# Mutating a minibinder against a DUF3558 domain-containing protein

The target is a DUF3558 domain-containing protein from Nocardiaceae.

Target sequence: MAVAALVFCGACSPGVSGEPVAELWDPCTIPSDAVAAAGVNAEIVDSGQFDQGNSQWRYCSFRQDWFVLTISSTTTAISEFRGDSRSVNQEDIDIGGRPALSFQQLPGTLDEACHIAYASTAGAIEFAVRNAGDPSTVGDYCAEARRISGALESATPP

Starting minibinder: MLREDLREYLKEVREEFEKELEEEGGDSKSGPIAYQIKIIEEIIEQLENNAPKEEIKKNLEKLFNFSDEGQYYLKKFAKKKGKTFFEVLEDL

Here is the predicted structure of the unmutated complex.
Amino acid sequence: MAVAALVFCGACSPGVSGEPVAELWDPCTIPSDAVAAAGVNAEIVDSGQFDQGNSQWRYCSFRQDWFVLTISSTTTAISEFRGDSRSVNQEDIDIGGRPALSFQQLPGTLDEACHIAYASTAGAIEFAVRNAGDPSTVGDYCAEARRISGALESATPP
Amino acid sequence: MLREDLREYLKEVREEFEKELEEEGGDSKSGPIAYQIKIIEEIIEQLENNAPKEEIKKNLEKLFNFSDEGQYYLKKFAKKKGKTFFEVLEDL
């Protein structure tokens, strides 16, 4: 189990899975109205997919004035998020009735980013909220991640 | 000076990501570490070729927004220059 899952960059893309299924949900398919209703600028500023060791990832990123939101789907199981030594300050929380993990990552600036992940049928869904690059734009990144994931959980797969 | 300093710094960052890629076994040529290395290499080439500022900004923002680690390294560079990341982008 020395697979240090790299992380949860909201843009990680790893994995191997039995074919022919393994088509990950694309987070960019969340309706723009739902993203806007969550208080996030619905313009997609980046998206992609990756393979990472035995996992696959797809992601979609949105930019707000003080944070960047990245929503990812992955074949990485939630247990691997819990076991990753680079994921610190882990807290079990509830998002829309789903057990979820709140955490921060190293290397990184701990008080300027926060991640929330919960299990899904294909593996996991992750919301990452990161500083938008201006130190004067300060907020509680974990609180924002909870708010956004709570608002958008129903638009993500089971 | 800013561009030259950034170029040399990004070469160091690239080496760190390359070490991380090797530590993972080096199998993921299409994975997120490799993707960040490709972005960094493109920025280095743009800086060497005196590409337009807006093209370099796009790739710097891509790296900055991609992961906690990329953001960390770019903020560290900006701090060494006495700037915010946005000031680095504007001053290129």

All structures and binding changes here are computed predictions, unconfirmed by measurement.

## F to L at position 86

The binder's F86, in helix 5, rests against the target's G133 and D134. With L in its place, the modelled complex seems more tightly bound. The smaller side chain only grazes the target's A132 and G133, so the contacts don't explain the gain. This mutant becomes the parent, the design that further mutations build on.

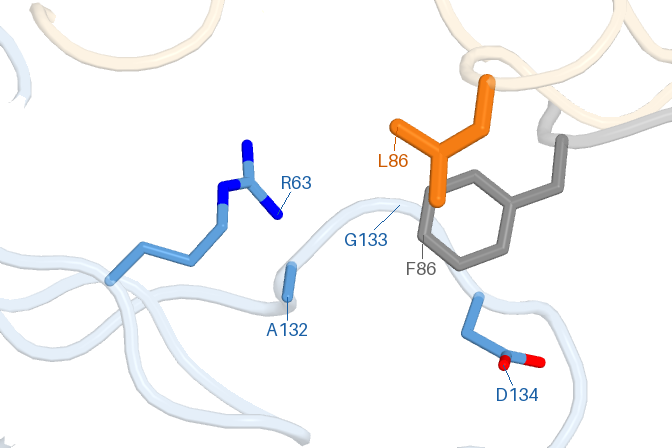
F to L at position 86, with the old side chain gray, the new one orange, and target residues R63, A132, G133 and D134 blue. The close-ups each come from a single predicted structure, whose polar contacts are dashed; a bond that most other predictions lack is treated as absent in the text.

## K to D at position 62

In helix 3, the binder's K62 forms a salt bridge with target D46 and a hydrogen bond with target Y59. Switching to D is predicted to impair binding. Both interactions vanish and the binder shifts, plausibly because a short acid cannot replace a long, positive side chain beside D46. The parent keeps K.

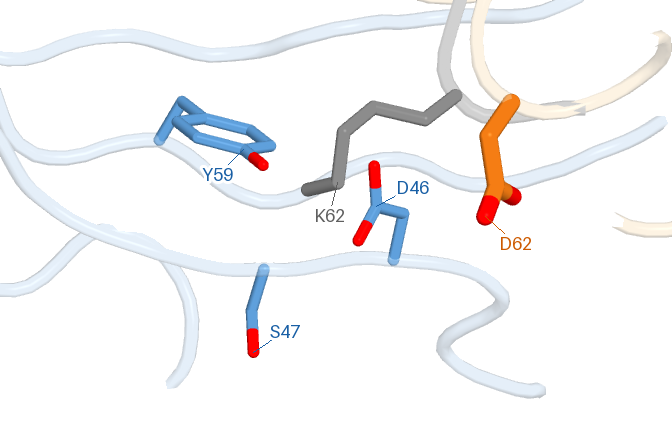
K to D at position 62, near target D46, S47 and Y59.

## Y to D at position 35

The binder's Y35, in helix 2, lies against target F50 and Y59 and hydrogen-bonds to the latter. Think of D here as a large downgrade to predicted binding. It hardly reaches F50, the binder moves, and binder F66 loses its backbone hydrogen bond to target R130. This aromatic patch probably needs a ring to cover it, and Y stays.

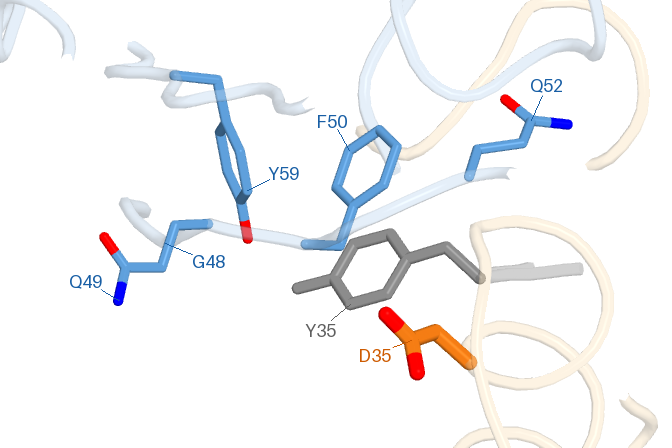
Y to D at position 35, with target residues including F50, Q52 and Y59.

## P to I at position 32

Also in helix 2, the binder's P32 touches target F50 and W57. Mutating it to I is favorable for computed binding. Isoleucine keeps both partners, and its branched hydrocarbon may fit their rings better. New contacts elsewhere could also help, including a salt bridge from binder E20 to target R86. I32 joins L86 in the parent.

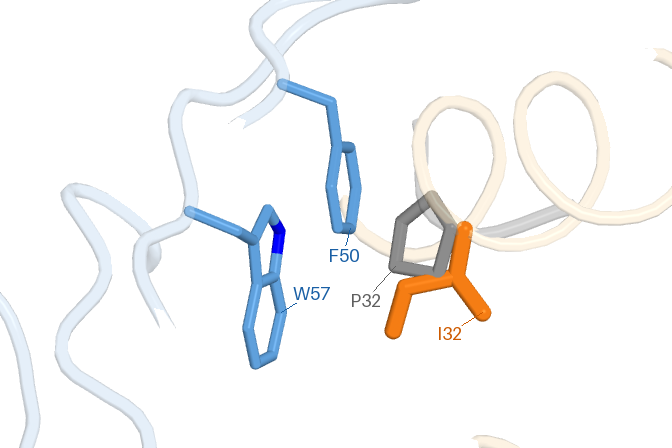
P to I at position 32, beside target F50 and W57.

## Q to Y at position 71

The binder's Q71, in helix 4, hydrogen-bonds to the backbone of target N131. The Y mutant shows poorer predicted binding and is dropped. Its ring meets target E112, R130 and N131, with a hydrogen bond to E112, but binder F66 loses its backbone bond to R130. The added bulk may disturb its surroundings more than the new contacts repay.

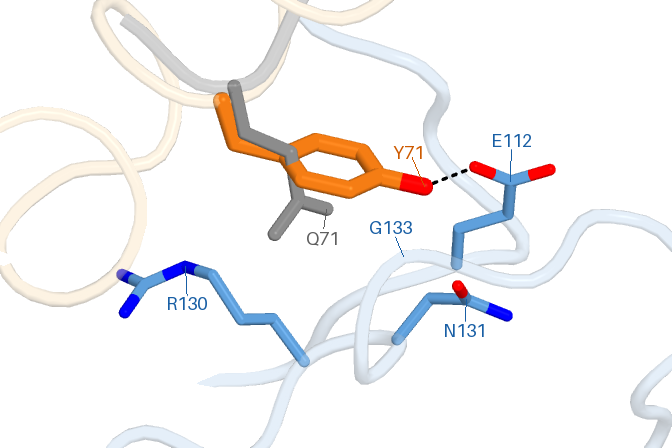
Q to Y at position 71, among target E112, R130, N131 and G133.

## T to N at position 84

T84 sits in a binder loop against target P135. In the prediction, N appears to have little effect on binding. It keeps that contact and adds a hydrogen bond to target D134, which may merely replace a bond to water. The parent retains T.

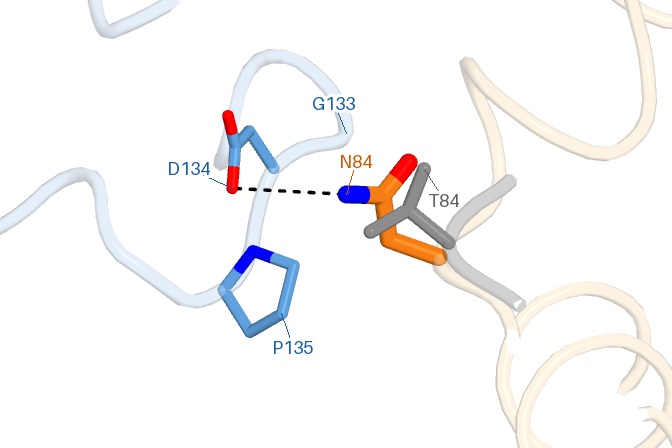
T to N at position 84, alongside target G133, D134 and P135.

## L to F at position 86

This mutation restores the starting residue at binder position 86, where L now touches target G133. With F back, the modelled complex seems about as tightly bound. F also touches G133, so leucine's earlier advantage may depend on the rest of the design. L remains in the parent.

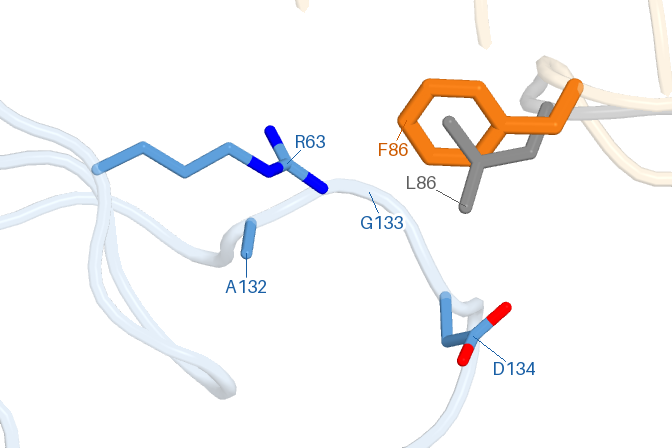
L to F at position 86, near target R63, A132, G133 and D134.

## S to A at position 30

The binder's S30, in helix 2, has no lasting contact with the target. Changing it to A is expected to make no real difference to binding. Alanine just brushes target Q52, probably too lightly to matter, and is not adopted here.

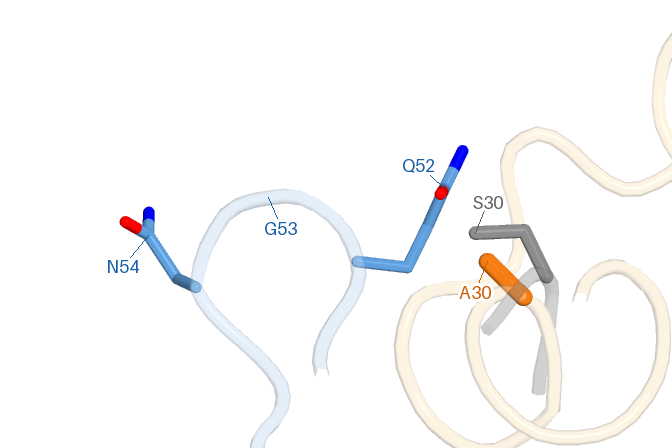
S to A at position 30, with target Q52, G53 and N54.

## K to Q at position 81

In helix 4, the binder's K81 also lacks a consistent target partner. Think of Q as a neutral mutation for predicted binding. It finds no partner either, which likely explains why the charge is dispensable. The parent is unchanged.

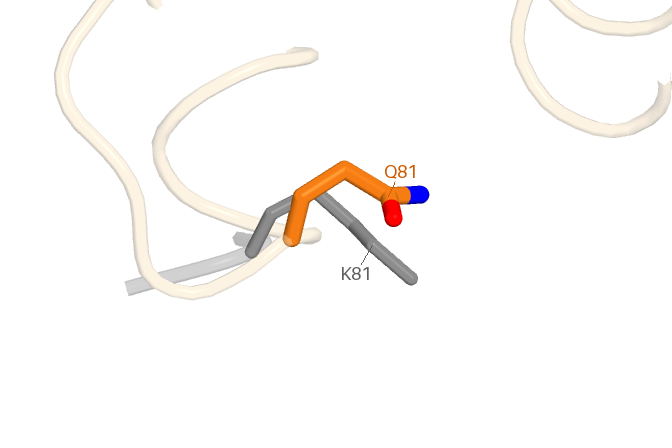
K to Q at position 81, with no target residue close enough to draw.

## D to S at position 27

The binder's loop residue D27 sits near another negative charge, target D84. Replacing it with S is neutral for computed binding. Serine removes that pairing but makes no stable contact, and binder K29 comes away from target F81. The repulsion may be weak, or the changes may cancel. D stays.

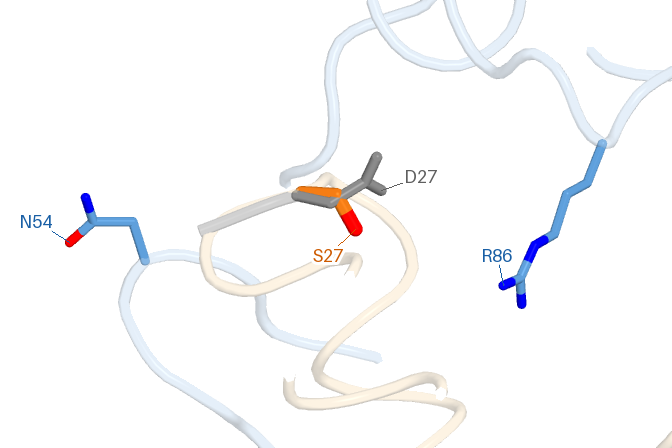
D to S at position 27, near target N54 and R86.

## E to R at position 69

The binder's E69, in helix 4, leans on target P107. The R mutant shows essentially unchanged binding in the model. It adds hydrogen bonds to the backbone of target L106 and P107, but brings positive charge near target R86, while binder K29 loses its salt bridge to target D84. Gains and losses plausibly balance, and the parent keeps E.

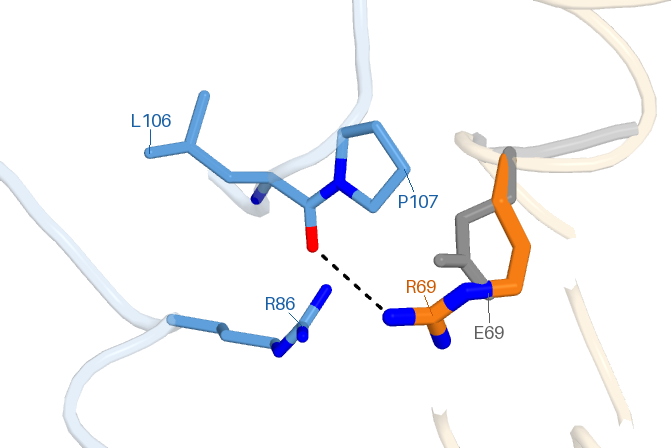
E to R at position 69, beside target R86, L106 and P107.

## E to L at position 20, Y to L at 35 and N to M at 65

In the parent, E20 pairs with target R86, Y35 covers target F50 and Y59, and N65 touches target V68 while its backbone bonds to target R130. Together, the mutations to L, L and M appear to impair predicted binding severely.

On the binder, M65 preserves the old contacts, but L20 gives up the salt bridge and L35 reaches only target F50. Binder K62 also loses its hydrogen bond to target Y59. Losing the tyrosine is a reasonable suspect, given the D mutant at 35, though none of these mutations is tested alone. All three are discarded.

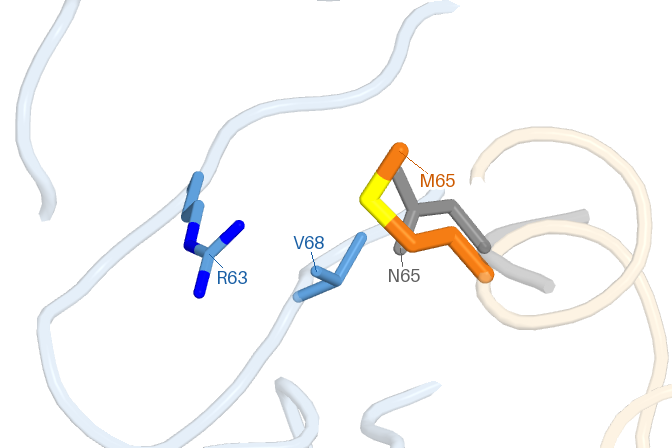
N to M at position 65, near target R63 and V68.

## K to L at position 29, Y to L at 35 and Q to N at 71

The binder's K29, in helix 2, touches target F81 and pairs with target D84. Its Y35 meets target F50 and Y59, and its Q71 bonds to target N131. With L, L and N in their places, the modelled complex seems far more loosely bound.

Binder L29 now contacts target W57 and D84 without a salt bridge, N71 keeps the bond to the target backbone, and L35 again misses target Y59. Blame cannot be assigned to one mutation, but the pattern again suggests position 35. The parent stands.

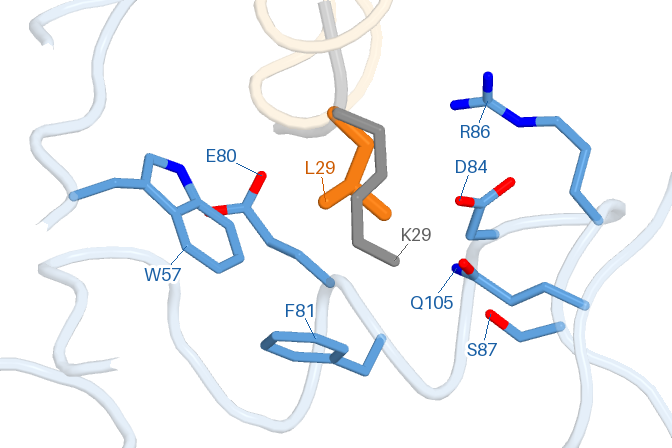
K to L at position 29, with target residues including W57, F81 and D84.

## K to F at position 29, S to A at 30 and G to A at 31

Of these neighbors in binder helix 2, K29 contacts target F81 and D84, S30 has no regular partner, and G31 skims target F50 and Q52. Mutating them to F, A and A is predicted to improve binding.

The new F29 nestles among target W57, T76, E80, F81, D84 and R86, while the new A31 sits against target F50, D51 and Q52. Binder A30 only grazes Q52 and is neutral alone, so fuller packing at 29, 31 or both is the likely cause. All three enter the parent.

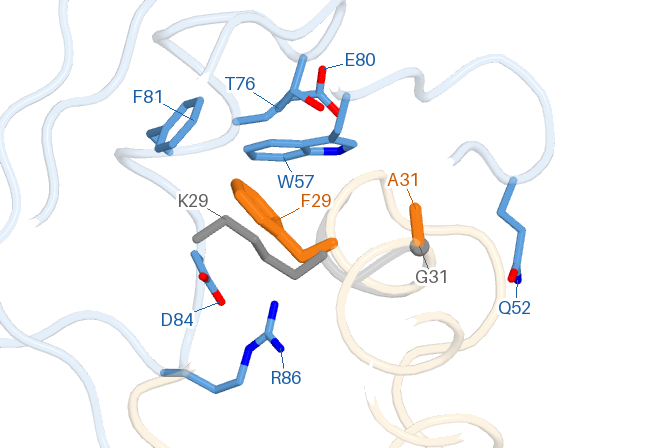
K to F at position 29 and G to A at 31, with target Q52, W57, T76, E80, F81, D84 and R86.

## K to N at position 75

The binder's K75, in helix 4, forms a salt bridge with target E112. Think of N as a neutral swap for predicted binding. It scarcely reaches E112, suggesting that this bridge contributes little. The parent retains K.

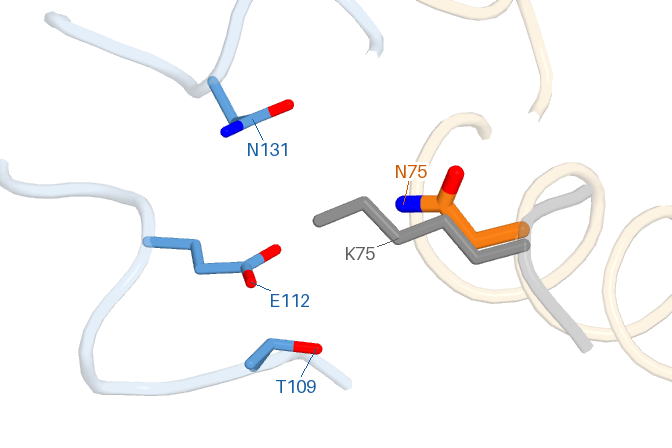
K to N at position 75, near target T109, E112 and N131.

## L to V at position 21

In helix 1, the binder's L21 makes glancing contact with target Q52. Shortening it to V is neutral for computed binding. The contact disappears, but was probably too slight to count. L stays.

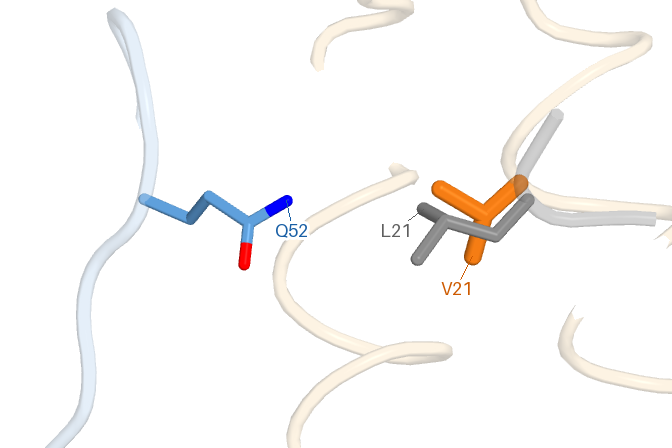
L to V at position 21, beside target Q52.

## The resulting design and what the target wants

The best design carries K to F at position 29, S to A at 30, G to A at 31, P to I at 32 and F to L at 86. It is predicted to bind far better than the start, with a confidently modelled interface.

Final sequence: MLREDLREYLKEVREEFEKELEEEGGDSFAAIIAYQIKIIEEIIEQLENNAPKEEIKKNLEKLFNFSDEGQYYLKKFAKKKGKTFLEVLEDL

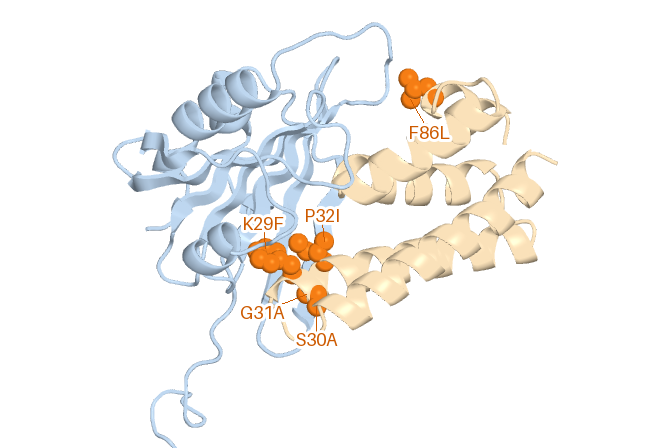
The whole final complex, with the target pale blue, the binder pale orange, and side chains that differ from the start as orange spheres.

The predictions favor covering the target's aromatic residues with binder helix 2. That means tyrosine at 35 against target F50 and Y59, and a branched hydrophobic residue at 32 against target F50 and W57. They also favor the combination of phenylalanine at 29, by target W57 and F81, with alanines at 30 and 31.

Among polar binder residues, they prefer lysine at 62, facing target D46 and Y59, and glutamine over bulky tyrosine at 71. Binder F66 also lies on target F50 and Y59, and binder D68 pairs with target R130, though neither is tested by mutation. The preference for leucine at binder position 86 is uncertain.

Avoid an acid at 62 and, above all, losing the binder's Y35, since every mutant without it has much weaker predicted binding. Extra hydrogen bonds from binder positions 69, 71 and 84 bring no predicted gain, so the better prospect seems to be closer hydrophobic packing that leaves the contacts with target Y59 intact.